The target was plastocyanin from Streptomyces, with this sequence: MANLAISITLGGFSPAEAITSAGSVVTWTNKDDPAAQSTHTTTSDDGIWDSGPLNAGNAFTHPFPDPGDFPYHCAIHPIETGIVKVFFPSKD

The starting nanobody, numbered sequentially along its chain, was: QVQLQESGGGLVQPGGSLRLSCAASGSTSNIDTMGWYRQDPGKGRELVALIFSRGGINYAGSVKGRFTISRDNAKNTVYLEMSSLKPEDTAVYYCNAEVRISSHYAEEFWGQGTQVTVSS

Co-folded model of the target and the binder:
Amino acid sequence: MANLAISITLGGFSPAEAITSAGSVVTWTNKDDPAAQSTHTTTSDDGIWDSGPLNAGNAFTHPFPDPGDFPYHCAIHPIETGIVKVFFPSKD
Amino acid sequence: QVQLQESGGGLVQPGGSLRLSCAASGSTSNIDTMGWYRQDPGKGRELVALIFSRGGINYAGSVKGRFTISRDNAKNTVYLEMSSLKPEDTAVYYCNAEVRISSHYAEEFWGQGTQVTVSS
């Protein structure tokens, strides 16, 4: 099971186009400067998840059991967008 | 893959100092961010300090001015110098590393944790 990490900073999501396999979990962490007190969310465009406000250092984890394309955005800064692309797991 | 080993925790009196170390081993060439988090029993994990590969440093407001994060790239080791310790700094401290594997994939790795106890 992969654990994909996505960082949220002033530039948005990194990686913005995240690619992983089905059965992975994804963790978003707000890595902005805590002194700036910037708040972000990770919010599914299709209503599948919503972290709510994440202050600096806060994280949100969501499992992706099935393949698909999962676009999302920051609800506070809507220009910050991303996508999680989930492929079939590689059979060993 | 990256393995992280913390050391340097312990029991100190208020006002005391400790130095935490976290040595990274394995596939360390693409480590982007390293940092320290802490967790009290029954609470969520709190960011303490981050150091980015390009030199940026972030501190939680509660530790700014008292804690210093630094990085020795030759030893693949991150340090947390803690001074003026208070009882509220009592927690398990976890080392974290974010490794950029490709332009589309990054992973986080965690240490096992080291206990810091500040008690009068």

All structures and binding effects described here were computed, and none was measured.

The first variant, H104N in CDR3, underperformed badly in silico. The binder's His104 had hydrogen-bonded to the backbone of target Glu17, lain against Glu17 and Ile19, and paired its own backbone with that of Ile19. With asparagine, the complex could not be modelled reliably. This design may have depended on the imidazole ring to steady CDR3 against that target strand.

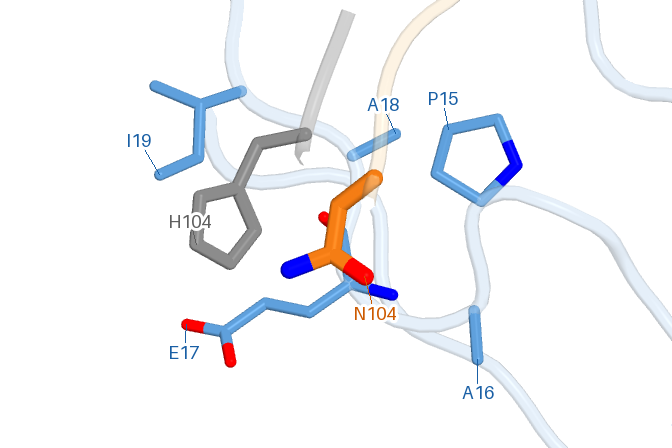
H104N laid onto the earlier pose near target Glu17 and Ile19, with the old side chain gray, the new one orange and target residues blue. Each close-up shows one of several predicted models, with close polar atoms joined by dashes; only those that persist from model to model count as bonds in the text.

H104Y, at the same position, was predicted to be very harmful and gave no dependable binding arrangement. Tyrosine kept an aromatic ring, so aromaticity alone was evidently insufficient. It is longer than histidine and probably could not offer a hydrogen-bond donor in the same place beside the target's Glu17 backbone.

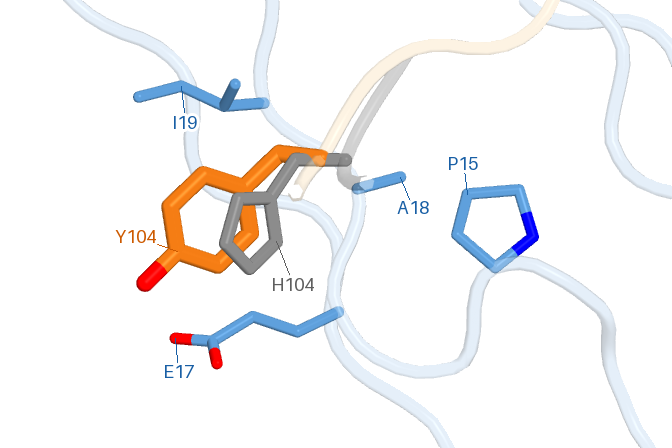
H104Y with target Pro15, Glu17, Ala18 and Ile19.

The CDR2 replacement G56K outperformed the starting sequence in silico. Neither the glycine nor the lysine touched the target consistently, so direct contacts did not explain the gain. This variant became the working design.

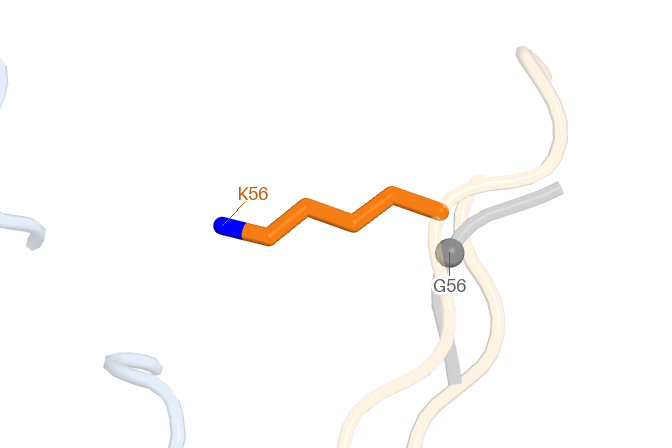
G56K, with no target residue close enough to be drawn.

N58R, also in CDR2, was predicted to do substantial harm. The binder's Asn58 had hydrogen-bonded to the backbone of target Lys31 while resting against target Asp33. Arginine still touched Asp33 but gave up the hydrogen bond, and the binder's Arg100 lost its bond to target Ser14 as well. A short amide seemed to suit this loop better than a long cation, despite the acidic residue nearby.

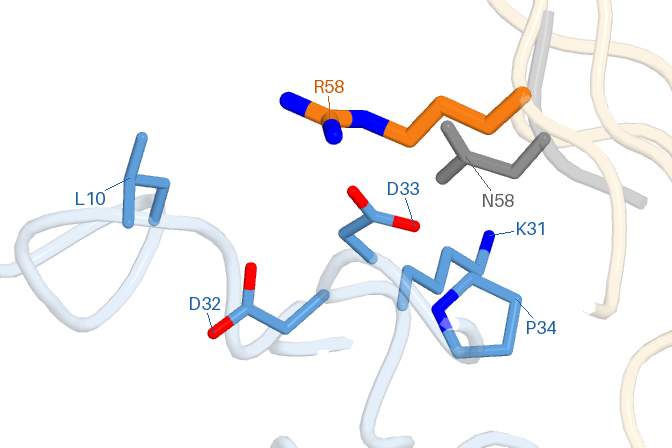
N58R with target Lys31, Asp32, Asp33 and Pro34.

A variant combining L50T and N58V in CDR2 with E107F in CDR3 fell far below the working design in silico. Binder Leu50 and Asn58 had both engaged target Lys31, whereas Glu107 had only grazed target Asn3 and Ala5. No credible complex emerged. Shortening the leucine and removing the amide could each have weakened the hold on Lys31, but the three replacements could not be separated.

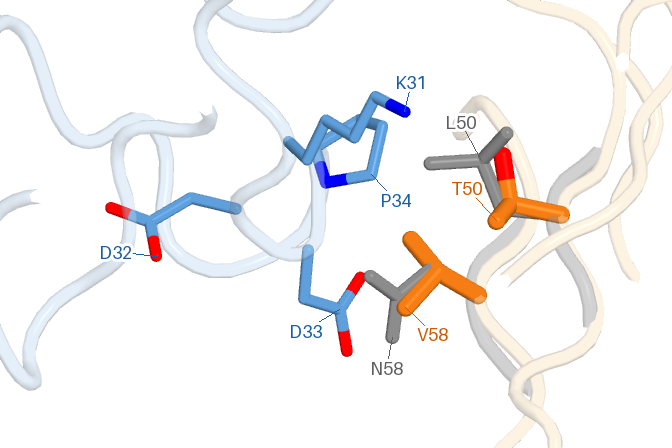
N58V and L50T laid onto the earlier pose near target Lys31, Asp32, Asp33 and Pro34.

A106S in CDR3 was predicted to be harmless. The binder's Ala106 had made a backbone-to-backbone hydrogen bond with target Ala5, in the manner of neighbouring β-strands. Serine preserved that bond and added some contact with Ala5, without a clear benefit, so the working design kept its alanine.

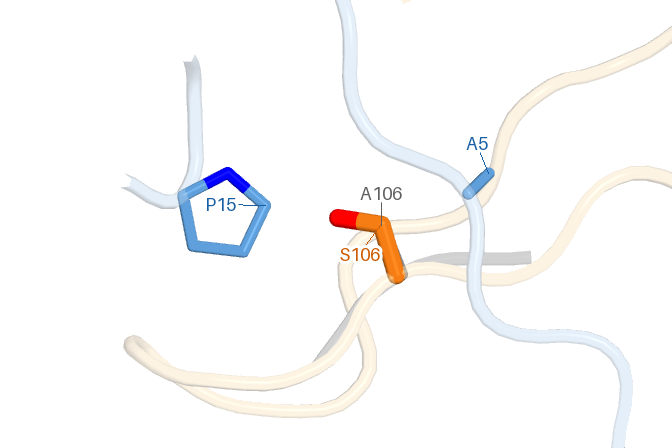
A106S with target Ala5 and Pro15.

With A106L, the design underperformed by a wide margin in silico. The pairing with target Ala5 could no longer be assessed, because the nanobody had no well-defined placement. Backbone hydrogen bonds require the two chains to approach closely, and the likely interpretation was that alanine and serine fitted the available space while leucine did not.

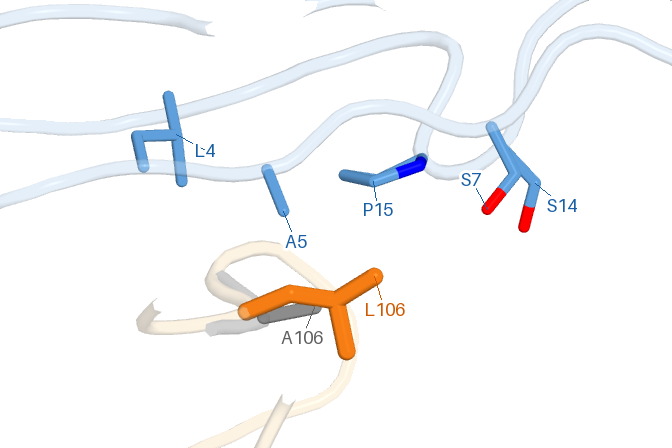
A106L with target Leu4, Ala5, Ser7, Ser14 and Pro15.

Together, I57A in CDR2 and Y105R and A106S in CDR3 were predicted to be helpful. The binder's Tyr105 had simply lain against target Leu4. Arginine kept that contact, as its aliphatic stem allows, and added hydrogen bonds to target Thr20 and the backbone of Ile19. Ser106 again paired with and touched target Ala5, and position 57 made no lasting contact as either isoleucine or alanine.

Elsewhere, binder Thr33 gained a hydrogen bond to target Lys31, Lys56 formed a salt bridge with target Asp33, and Glu98 came against target Ala5, although binder Glu108 lost a salt bridge to Lys31. Arginine's new bonds were a plausible source of the gain, particularly as A106S alone had been neutral, but no variant isolated Y105R. All three replacements entered the working design.

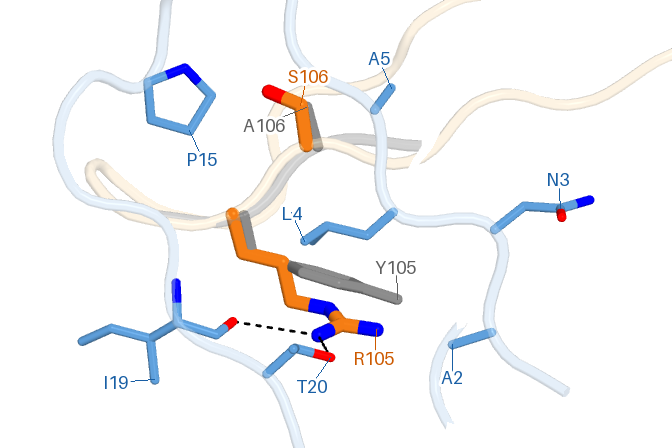
Y105R and A106S with target Leu4, Ala5, Ile19 and Thr20.

The combination of K56R and Y59D in CDR2 with E108Y in CDR3 markedly underperformed in silico. Binder Lys56 had been salt-bridged to target Asp33, Tyr59 had brushed target Pro34, and Glu108 had paired its backbone with target Asn3 while touching Ala5. The variant yielded no trustworthy complex. A bulky ring beside the paired backbones or a new negative charge near the target's acidic loop might have been responsible, but neither was tested alone.

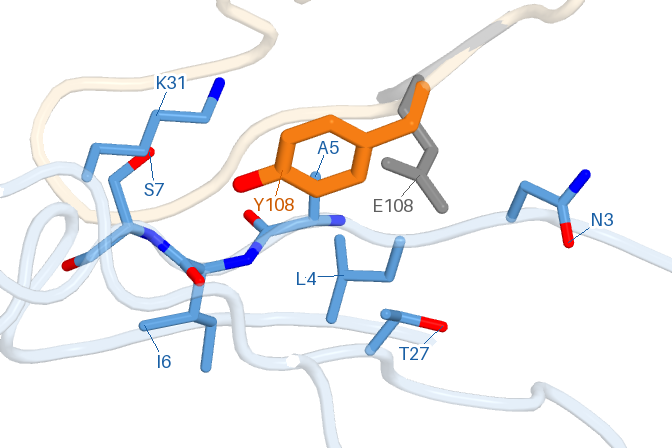
E108Y laid onto the earlier pose near target Asn3, Ala5, Thr27 and Lys31.

S106P was predicted to be severely harmful. Binder Ser106 had touched target Ala5 and hydrogen-bonded to it through the backbone, and with proline the binding geometry became uncertain. Proline has no amide hydrogen to donate and restricts the backbone angles, both of which make it a poor fit for strand-like pairing.

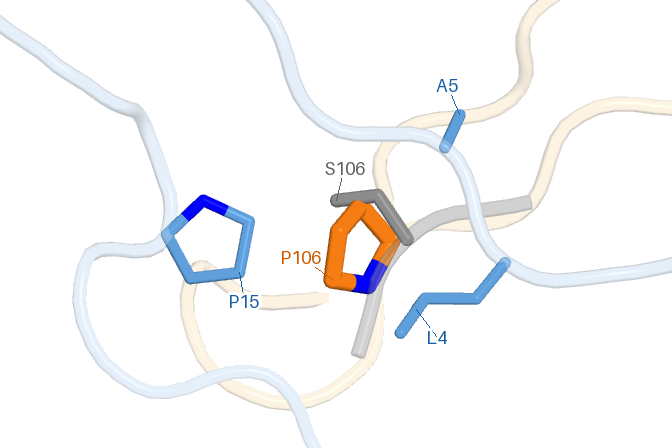
S106P with target Leu4, Ala5 and Pro15.

N58R, now made in the updated working design, underperformed heavily in silico. Binder Asn58 had been bonded to the backbone of target Lys31 and nestled against Asp33 and Pro34. This time arginine left no reliable complex at all, so the replacements adopted in between had not made the position more accommodating.

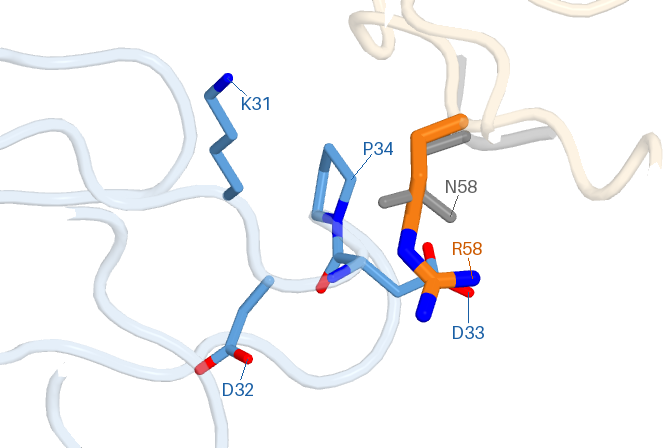
N58R with target Lys31, Asp32, Asp33 and Pro34.

Three CDR3 replacements, R100T, R105K and E108I, were jointly predicted to be very harmful. Threonine lost the hydrogen bond from binder position 100 to target Ser14. Lys105 stayed against target Leu4 but lacked arginine's bonds to Ile19 and Thr20. Ile108 retained the backbone pairing with target Asn3 and the contact with Ala5, and also touched Thr27.

The nanobody shifted on the target. Its framework residues Arg45 and Leu47 formed backbone hydrogen bonds to target Ala59 and Asn58, respectively, and its Glu107 met target Asn3. Meanwhile, binder Thr33 and Leu50 released target Lys31, and Lys56 parted from target Asp33. The new contacts apparently did not make up for the lost ones, though no single replacement could be blamed.

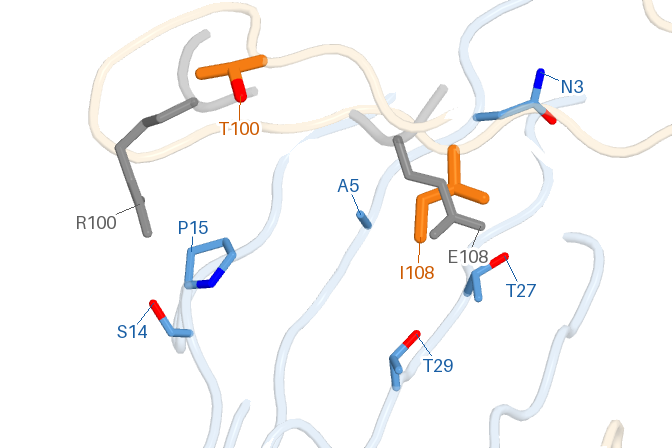
E108I and R100T with target Asn3, Ala5, Ser14 and Thr27.

For N58K, the prediction was again of considerable harm. No convincing complex remained to take the place of binder Asn58's contacts with target Lys31, Asp33 and Pro34. Lysine and arginine had now both fared poorly here, suggesting that the site favored a compact group bonded to the target's backbone over a long, positively charged one.

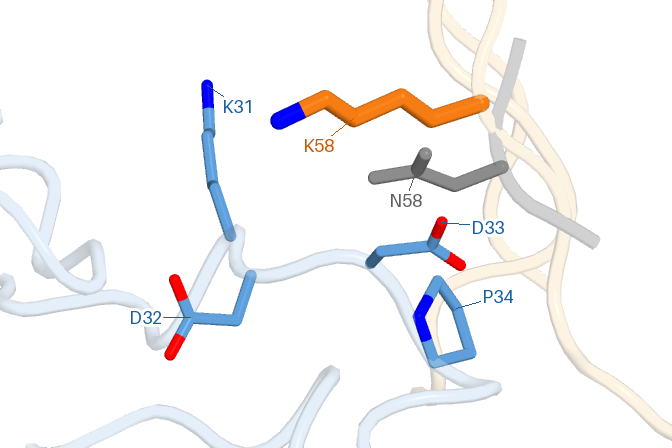
N58K with target Lys31, Asp32, Asp33 and Pro34.

R100M in CDR3 greatly underperformed the working design in silico. The binder's Arg100 had hydrogen-bonded to Ser14 in a target loop, and the methionine variant could not be placed with confidence. Methionine preserves much of arginine's length but none of its charge or side-chain donors, which pointed to the guanidinium group as the important part.

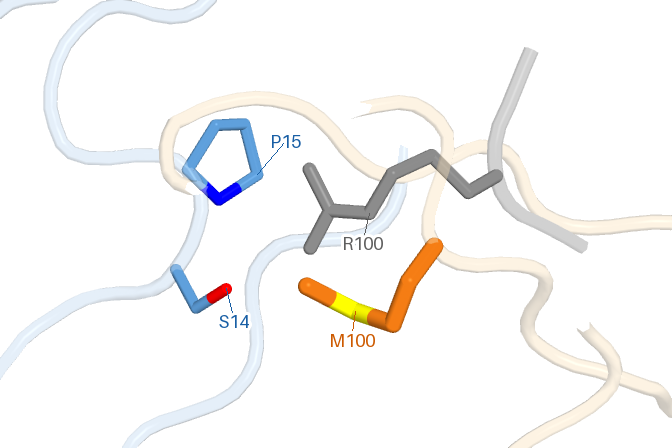
R100M with target Ser14 and Pro15.

S106G was predicted to carry a large penalty. Glycine kept the backbone hydrogen bond to target Ala5 but lost serine's additional contact with it. That loss was unlikely to be the whole explanation, since alanine had also lacked the contact and had matched serine. More probably, glycine made this stretch of CDR3 too flexible, and the position needed a side chain, albeit a small one.

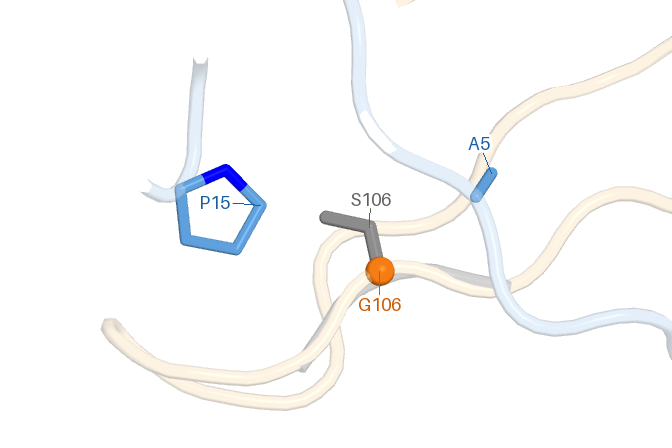
S106G with target Ala5 and Pro15.

A variant carrying F52V and N58G in CDR2 and E98F in CDR3 underperformed sharply in silico, and its mode of binding was left unresolved. Binder Phe52 had only skimmed target Lys31, but Asn58 had bonded to its backbone. Glu98 had formed a salt bridge with Lys31, hydrogen-bonded to target Ser7 and touched Ala5. Stripping these polar partners from Lys31 was a reasonable explanation, although each replacement's share was unknown.

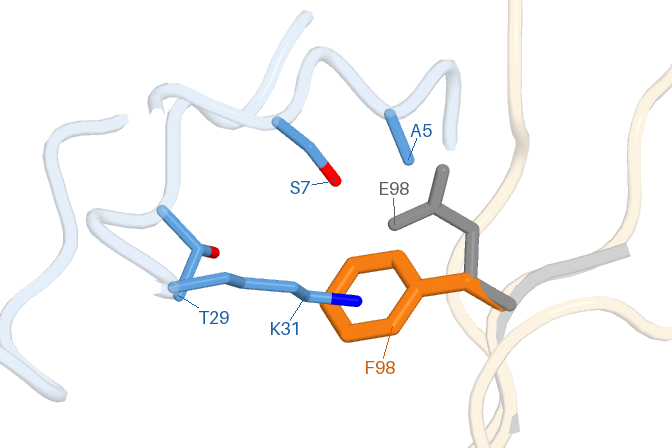
E98F laid onto the earlier pose near target Ala5, Ser7, Thr29 and Lys31.

The CDR1 replacement T33D was predicted to be helpful. The binder's Thr33 had hydrogen-bonded to target Lys31, and aspartate turned this into a salt bridge while occupying a similar volume. The lysine now had a carboxylate partner in CDR1 as well as Glu98 in CDR3, and this charge pairing probably accounted for the gain. Binder Leu47, in the framework, also came into contact with target Pro34. T33D was carried into the working design.

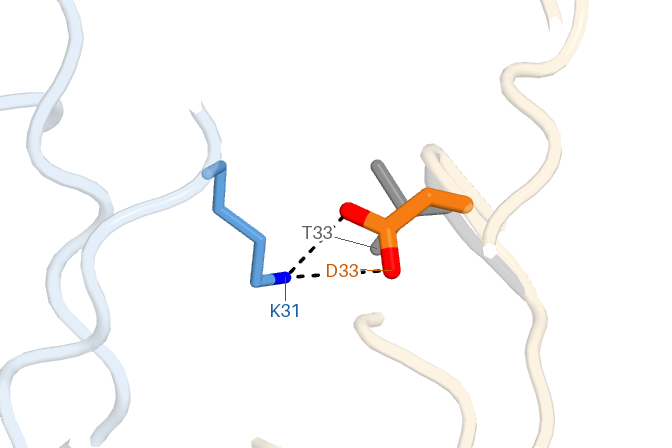
T33D with target Lys31.

Y59L in CDR2 made no appreciable difference in silico. The binder's Tyr59 had had only glancing contact with target Asp33 and Pro34, and leucine just reached Pro34. The aromatic ring appeared to contribute little at this edge of the interface. The working design retained tyrosine.

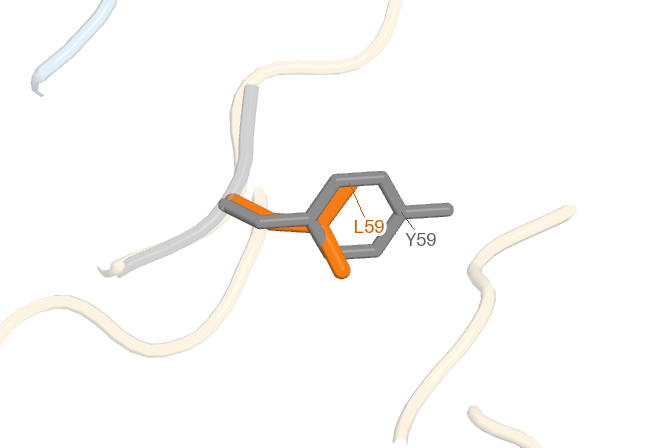
Y59L, with no target residue close enough to be drawn.

H104N, applied to the current working design, was predicted to be harmless. Asparagine kept histidine's hydrogen bond to the backbone of target Glu17, along with the backbone pairing and side-chain contact with Ile19, and lost only the close fit against Glu17. The same replacement had been very damaging in the starting sequence. Its amide could evidently stand in for the imidazole as a hydrogen-bonding group, perhaps because the contacts acquired since then had made the design less dependent on the ring. With no gain on offer, histidine stayed.

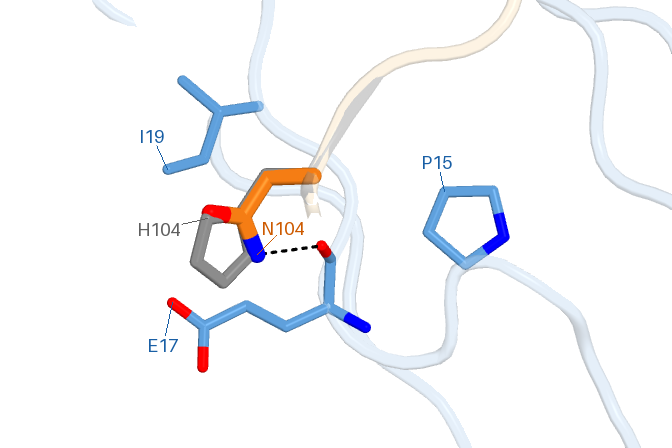
H104N with target Pro15, Glu17 and Ile19.

The best design overall therefore carried T33D, G56K, I57A, Y105R and A106S. It far outperformed the starting nanobody in silico, and its interface was modelled with confidence. Its sequence was: QVQLQESGGGLVQPGGSLRLSCAASGSTSNIDDMGWYRQDPGKGRELVALIFSRGKANYAGSVKGRFTISRDNAKNTVYLEMSSLKPEDTAVYYCNAEVRISSHRSEEFWGQGTQVTVSS

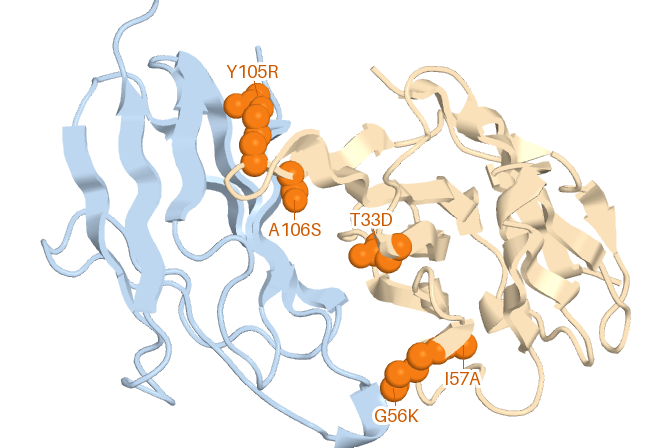
The final complex, with the target pale blue, the binder pale orange and the side chains that differ from the start shown as orange spheres.

The predictions favored a binder that surrounded target Lys31 with complementary groups: carboxylates at binder positions 33 and 98, Leu50 alongside, and Asn58 bonded to the lysine's backbone. Glu98 also reached target Ser7. Next to this cluster, binder Lys56 paired with target Asp33, and framework Leu47 supplied a hydrophobic surface for target Pro34 and Gly57.

They also favored a CDR3 that lay closely along the target's strands, with the backbones of binder residues 104, 106 and 108 bonded to target Ile19, Ala5 and Asn3, respectively. Position 106 called for a small side chain, alanine or serine. Histidine was the safest choice at 104, with asparagine tolerated only in the improved design. Arginine was preferred at 100, for target Ser14, and it featured in the better designs at 105, where it lay against target Leu4 and bonded to Thr20.

The replacements to avoid, according to these predictions, were long cations at binder position 58, methionine at 100, leucine, proline or glycine at 106, and tyrosine at 104, which was tried only in the starting design. Combinations that removed partners of target Lys31 also fared poorly, whereas the peripheral position 59 accepted leucine with no evident cost.